# Reading the interface between a minibinder and a metal-binding protein

The surface this binder covers consists mostly of loops, with a short helical stretch alongside. It offers methionine, proline, valine and cysteine side chains, accessible backbone, and a few polar and acidic groups. The target is a metal-binding protein, and the binder is a 75-residue miniprotein that meets it mainly with one helix and one strand.

Target sequence: MNRYTYPLMLSATLMLGSATALAEMPEEATLYKHPQCGCCDEYASFLEEETGVDVTIVETVDLEPIKADAGVPHGLGACHTIEMGNYVIEGHVPLMALQKLFEERPDVDGVGLAGMPVGTPGMPGEQQAPYEVYTFTDGKGTPFMTL

Starting binder: MEELLKLLEAYMELAKKKGGLWEFEYDGFLFTLRYEPEDDEDIYYLEFPDGEEFEFTKENVEEAAERMIEYIEER

Predicted complex (target, then binder):
């Protein structure tokens, strides 16, 4: 009258698809762009798709006051400027640099990539040279990451 | 040359589909592409760093690429 069942220990090896590791990203960002900038819209889409942030676009014909207030170094600007969390993101910064920024949370004003190099997020084409991502504080840039 | 043609065709597609100005840095030089259709024709304009423009269509994209290379090599 004693019935017992041996539980079959089947180790189901679940392949945890580790989401490659976006660090905790802010929920919202504001992207400032010239109304006619096409690549700026593509970067906004990239940012939403890869990080889940909700991007609000603010159009302006003069970004220089915004860059100055943000502390973007003179001569290192790009076609858009982003406020995201406690940081400024200047230009077409690649995902790996964003991940490093939000994982390490350095005491800086932001990160950036000068200009509009082909092959960066939102920019069709193949990479032609290393992407020199910089940190900045009060208009002074320092190397952050080479990609 | 094949990479540059693919790049130009990608910007042409974006400009046609979304409008606007498409600024890109290639080989250290800033170019701008825009799309302005006329009647039944797809017309593109490539602006060079010195402000000159080259009007072209899908039939002569290679000429636009050749002009980019000439501009770069002269500098």
């Amino acid at each position: 009258m004693n019935r017992y069942t041996y539980p079959l220990m089947l180790s189901a090896t679940l392949m945890l698809g580790s989401a490659t590791a976006l660090a905790e990203m802010p929920e919202e960002a504001t992207l400032y762009k010239h109304p006619q900038c096409g690549c700026c819209d593509e970067y906004a889409s990239f940012l939403e798709e890869e990080t889940g942030v909700d991007v609000t676009i603010v159009e302006t014909v003069d970004l220089e006051p915004i860059k100055a207030d943000a502390g973007v170094p003179h001569g290192l600007g790009a076609c858009h400027t982003i406020e995201m969390g406690n940081y400024v993101i200047e230009g077409h910064v690649p995902l790996m640099a964003l991940q490093k920024l939000f994982e390490e949370r350095p005491d800086v004003d932001g990160v950036g990539l000068a200009g509009m190099p082909v092959g960066t997020p939102g920019m069709p084409g193949e990479q032609q040279a290393p992407y020199e991502v910089y940190t900045f504080t009060d208009g002074k840039g320092t190397p952050f990451m080479t990609l | 040359m094949e990479e540059l043609l693919k790049l130009l065709e990608a910007y042409m597609e974006l400009a046609k589909k979304k409008g606007g100005l498409w600024e890109f840095e290639y080989d250290g030089f800033l170019f701008t592409l825009r799309y302005e259709p006329e009647d039944d024709e797809d017309i593109y304009y490539l602006e060079f760093p010195d402000g000159e423009e080259f009007e072209f269509t899908k039939e002569n994209v290679e000429e636009a690429a050749e002009r980019m290379i000439e501009y770069i090599e002269e500098r």

All structures and binding outcomes here come from computer prediction, not laboratory measurement. Each mutant is made from the best design so far, the incumbent, and compared with it. Replacements always refer to the binder.

## 1. Y11V

Problem: Would Y11V likely compromise the binder's hold on the target?

Solution: Yes, and the predicted loss is large. Y11, on the binder's first helix, rests against target M123 and P124 and hydrogen-bonds to the P124 backbone. Valine has neither the reach nor the hydroxyl, which may explain why no reliable complex emerges.

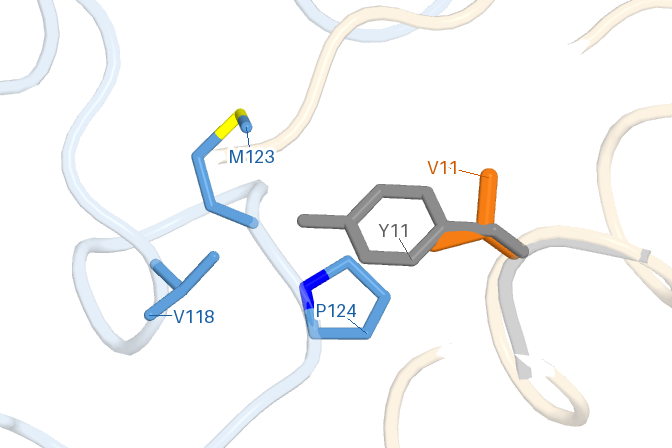
Y11V is overlaid on the incumbent's pose, with the old side chain gray, the new one orange, and target V118, M123 and P124 blue. These views use one predicted model apiece and draw its polar contacts as dashes; the text counts only contacts that most of the models share.

## 2. Y11R

Problem: Is Y11R a gain-of-affinity replacement?

Solution: No, predicted affinity falls sharply, and the binder cannot be placed with confidence. Arginine can donate hydrogen bonds, but its charged, flexible chain probably suits target M123 and P124 less well than tyrosine's flat ring.

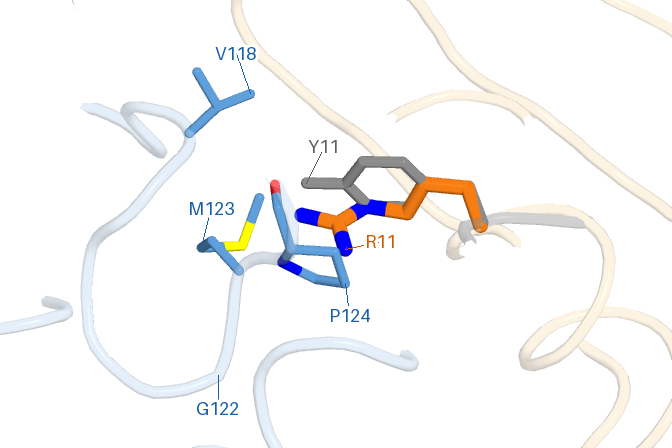
Y11R is overlaid on the incumbent's pose beside target V118, G122, M123 and P124.

## 3. W22M+Y26E

Problem: If W22M+Y26E were built, would it beat the incumbent?

Solution: Probably not; it is predicted to fall far short. On the binder's first strand, W22 covers target G38, C39 and E42, while Y26 meets target Q128. Without both rings, the binding mode becomes uncertain. Neither replacement can be blamed separately.

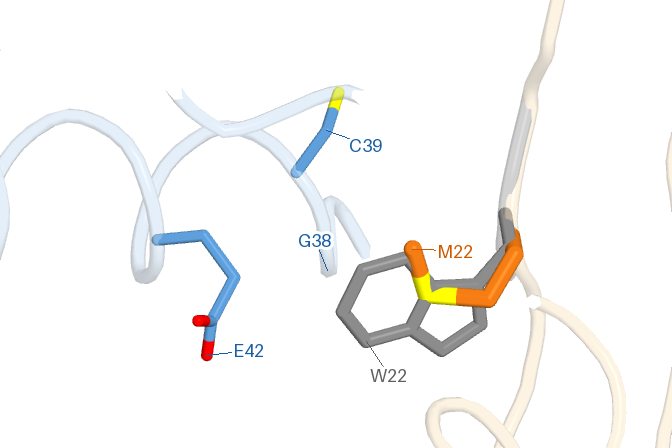
W22M is overlaid on the incumbent's pose near target G38, C39 and E42.

## 4. L21N+E23Y

Problem: L21N+E23Y and the incumbent bind about equally. True or false?

Solution: True, as modelled, so the incumbent stays. Strand residue 21 keeps its backbone hydrogen bonds to target Q36 and G38 but stops packing against Q36. Binder residue 23 trades target M116 for C37 and C39. The effects may be small or may cancel.

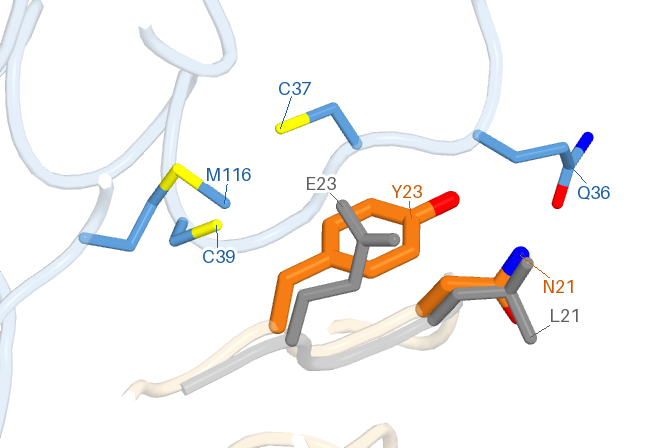
L21N+E23Y is shown with target Q36, C37, C39 and M116.

## 5. Y11M

Problem: Is it correct to say that Y11M outperforms the incumbent?

Solution: No, it underperforms badly in the prediction, with no dependable placement. Methionine is hydrophobic, but that alone seems insufficient to replace tyrosine's ring and its hydrogen bond to target P124.

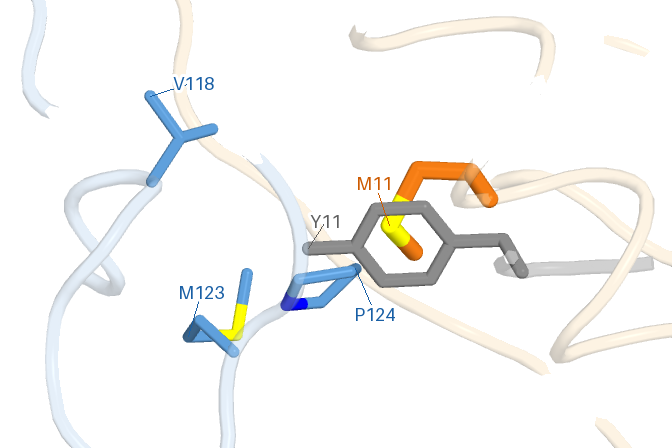
Y11M is shown with target V118, M123 and P124.

## 6. F24M

Problem: Say we put F24M into the binder. Gain, loss, or no real change?

Solution: A large predicted loss. F24 projects from the binder's strand onto target V118, whereas the mutant has no trustworthy pose. A rigid ring plausibly supports that valine better than a flexible chain does.

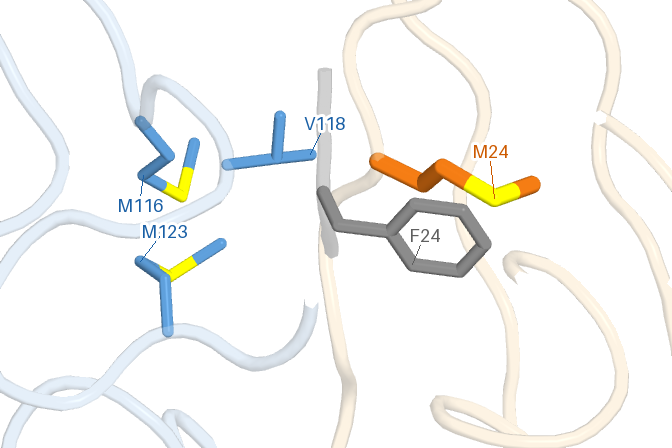
F24M appears beside target M116, V118 and M123.

## 7. E25R

Problem: Would E25R likely loosen the binder's hold?

Solution: Unlikely; the predicted hold stays about the same, and E25 is retained. Arginine gives up packing and a side-chain hydrogen bond at target M116, but the strand still pairs with the backbone of target M116 and V118. That pairing appears to be what matters here.

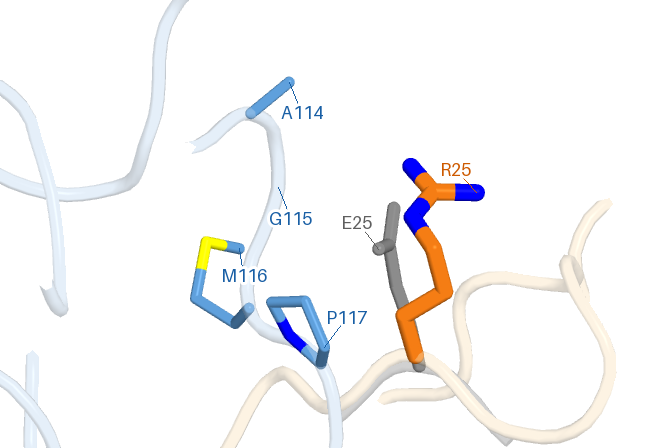
E25R appears beside target A114, G115, M116 and P117.

## 8. L7M

Problem: Does L7M raise affinity?

Solution: Yes, predicted affinity improves, and this mutant becomes the incumbent. Both side chains reach from the binder's helix to target V118 and G125; unbranched methionine may fit there more comfortably. Elsewhere, binder Y26 gains contact with target V118, while the backbone of binder D27 loses a hydrogen bond to target Q128.

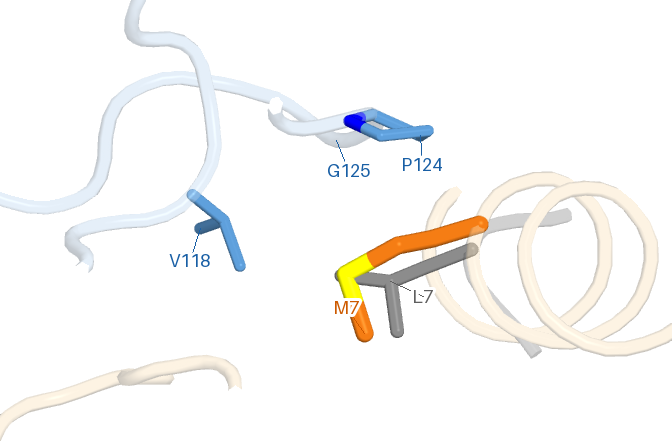
L7M is drawn with target V118, P124 and G125.

## 9. W22P

Problem: Assuming W22P were built, would it beat the incumbent?

Solution: Probably not; computed binding is far worse, and the pose is unreliable. Proline removes the broad ring lying over target G38, C39 and E42. Lacking a backbone NH, it may also disturb the binder's strand.

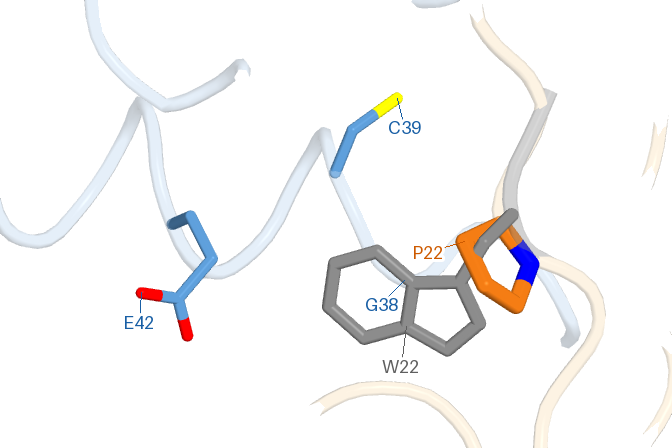
W22P is overlaid on the incumbent's pose near target G38, C39 and E42.

## 10. D27R

Problem: D27R and the incumbent bind about equally. True or false?

Solution: False; the mutant is predicted to bind better and is carried forward. In the loop after the binder's first strand, aspartate only grazes target Q128, whereas arginine lies against it. Longer reach probably helps, and positive charge may suit this acidic target.

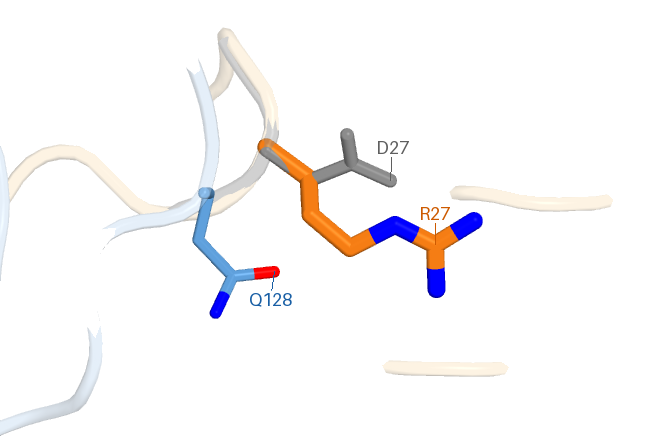
D27R is drawn with target Q128.

## 11. E23N+L30S

Problem: Is it correct that E23N+L30S outperforms the incumbent?

Solution: Yes, predicted binding improves, and both replacements are kept. Binder N23 preserves glutamate's contact with target M116, without the charge. On the binder's second strand, L30 only brushes that methionine, and S30 makes no consistent target contact. These contacts do not explain the gain, and neither replacement can take sole credit.

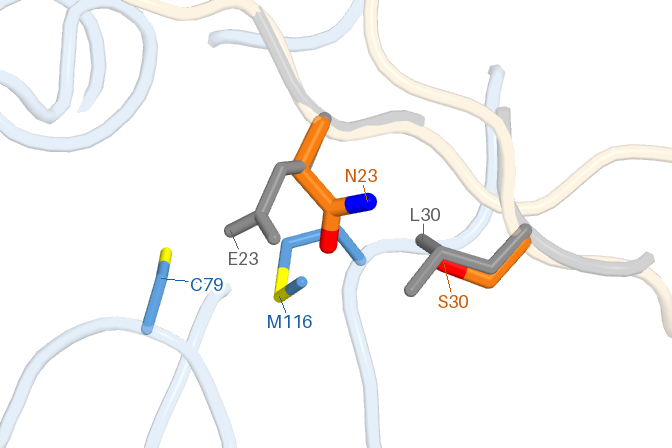
E23N+L30S is shown with target C79 and M116.

## 12. L21E

Problem: Say we introduce L21E. Gain, loss, or no real change?

Solution: A large computed loss. The backbone hydrogen bonds to target Q36 and G38 survive, but packing against Q36 disappears. L21N+E23Y loses that packing too without an overall penalty, so glutamate's charge may contribute, although the backgrounds differ.

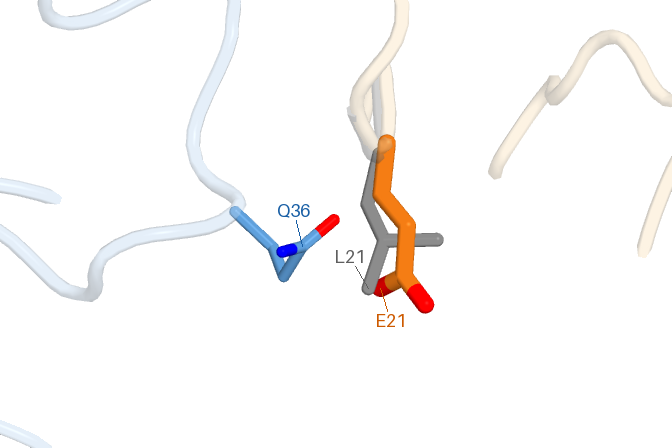
L21E appears beside target Q36.

## 13. E3D

Problem: Would E3D likely compromise the binder's grip?

Solution: Unlikely; the modelled grip is about the same, and E3 stays. Either acid at this helix position touches target E126, so shortening the side chain leaves like charges close together.

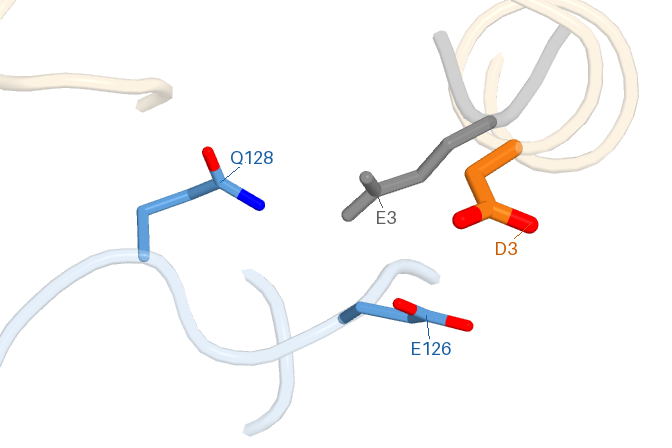
E3D appears beside target E126 and Q128.

## 14. Y11L

Problem: Is Y11L a gain-of-affinity replacement?

Solution: No, it greatly reduces predicted affinity. Leucine still touches target P124 but loses the hydrogen bond to its backbone and the contact with target M123. New packing of binder K18 against target E42, and binder F24 against target M123, apparently cannot compensate.

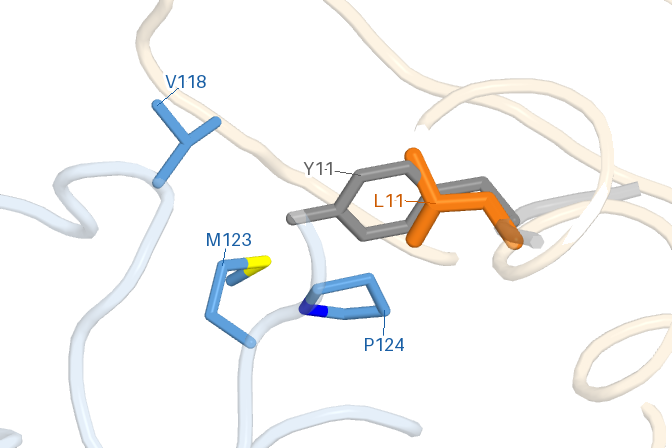
Y11L is drawn with target V118, M123 and P124.

## 15. M7L

Problem: If M7L were built, would it beat the incumbent?

Solution: Probably not; it is expected to fall far short. Leucine meets the same target residues, V118 and G125, so the contacts leave the drop unexplained. The reversal does support the preference for methionine seen with L7M.

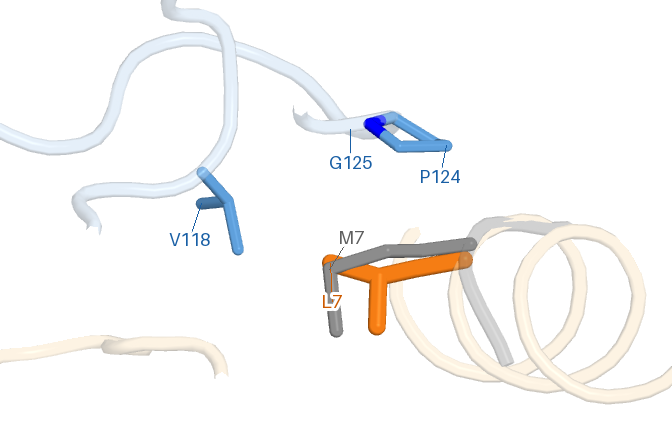
M7L is drawn with target V118, P124 and G125.

## 16. L21H

Problem: L21H and the incumbent bind about equally. True or false?

Solution: False; the mutant is predicted to bind far worse. Histidine keeps the backbone bonds to target Q36 and G38 and still leans on Q36, so the contacts offer no explanation. Its polar ring may fit less well than leucine.

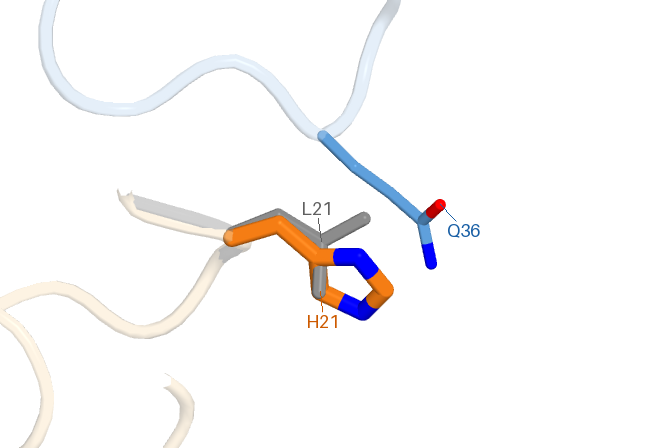
L21H is shown with target Q36.

## 17. N23F

Problem: Is it correct to say that N23F outperforms the incumbent?

Solution: No, its predicted binding is weaker. Phenylalanine keeps contact with target M116 and adds C37, while binder E3 stops touching target E126. The ring may shift the binder's seating; an added contact does not guarantee a gain.

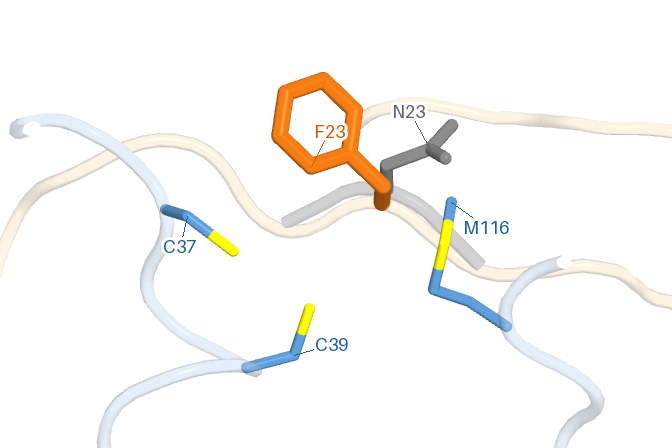
N23F is shown with target C37, C39 and M116.

## What this target wants

The best design carries L7M+E23N+D27R+L30S. It is predicted to bind far better than the start, and its interface is modelled with confidence.

Final binder: MEELLKMLEAYMELAKKKGGLWNFEYRGFSFTLRYEPEDDEDIYYLEFPDGEEFEFTKENVEEAAERMIEYIEER

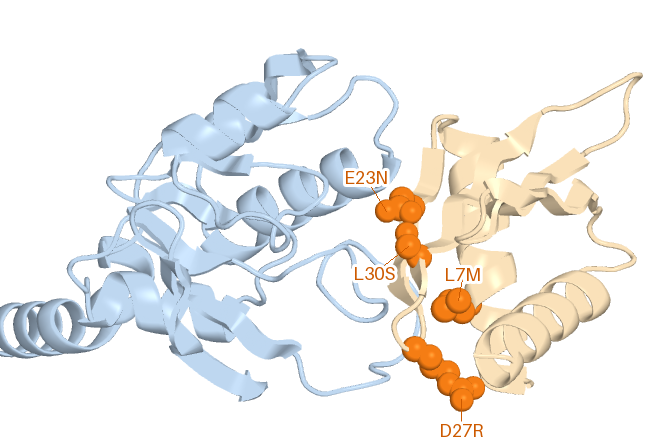
The final complex has the target in pale blue, the binder in pale orange, and side chains that differ from the start as orange spheres.

The predictions favor a binder strand that pairs with the target's backbone, through residue 21 at target Q36 and G38 and residue 25 at target M116 and V118. Position 25 accepts glutamate or arginine, whereas position 21 prefers leucine to glutamate or histidine. Rings along this strand appear worth keeping: F24 against target V118, W22 over target G38, C39 and E42, and, less certainly, Y26 at target V118 and Q128.

On the binder's helix, the predictions favor methionine at 7 and tyrosine at 11, which supplies both a ring and a hydrogen bond at target P124. Valine, arginine, methionine and leucine all fare far worse at 11. In the binder's loop, arginine at 27 is preferred to aspartate beside target Q128, and the small, neutral N23 and S30 are favored as a pair. The modelled results argue against removing the interface rings, putting proline at 22, or exchanging N23 for phenylalanine simply to touch more of the target.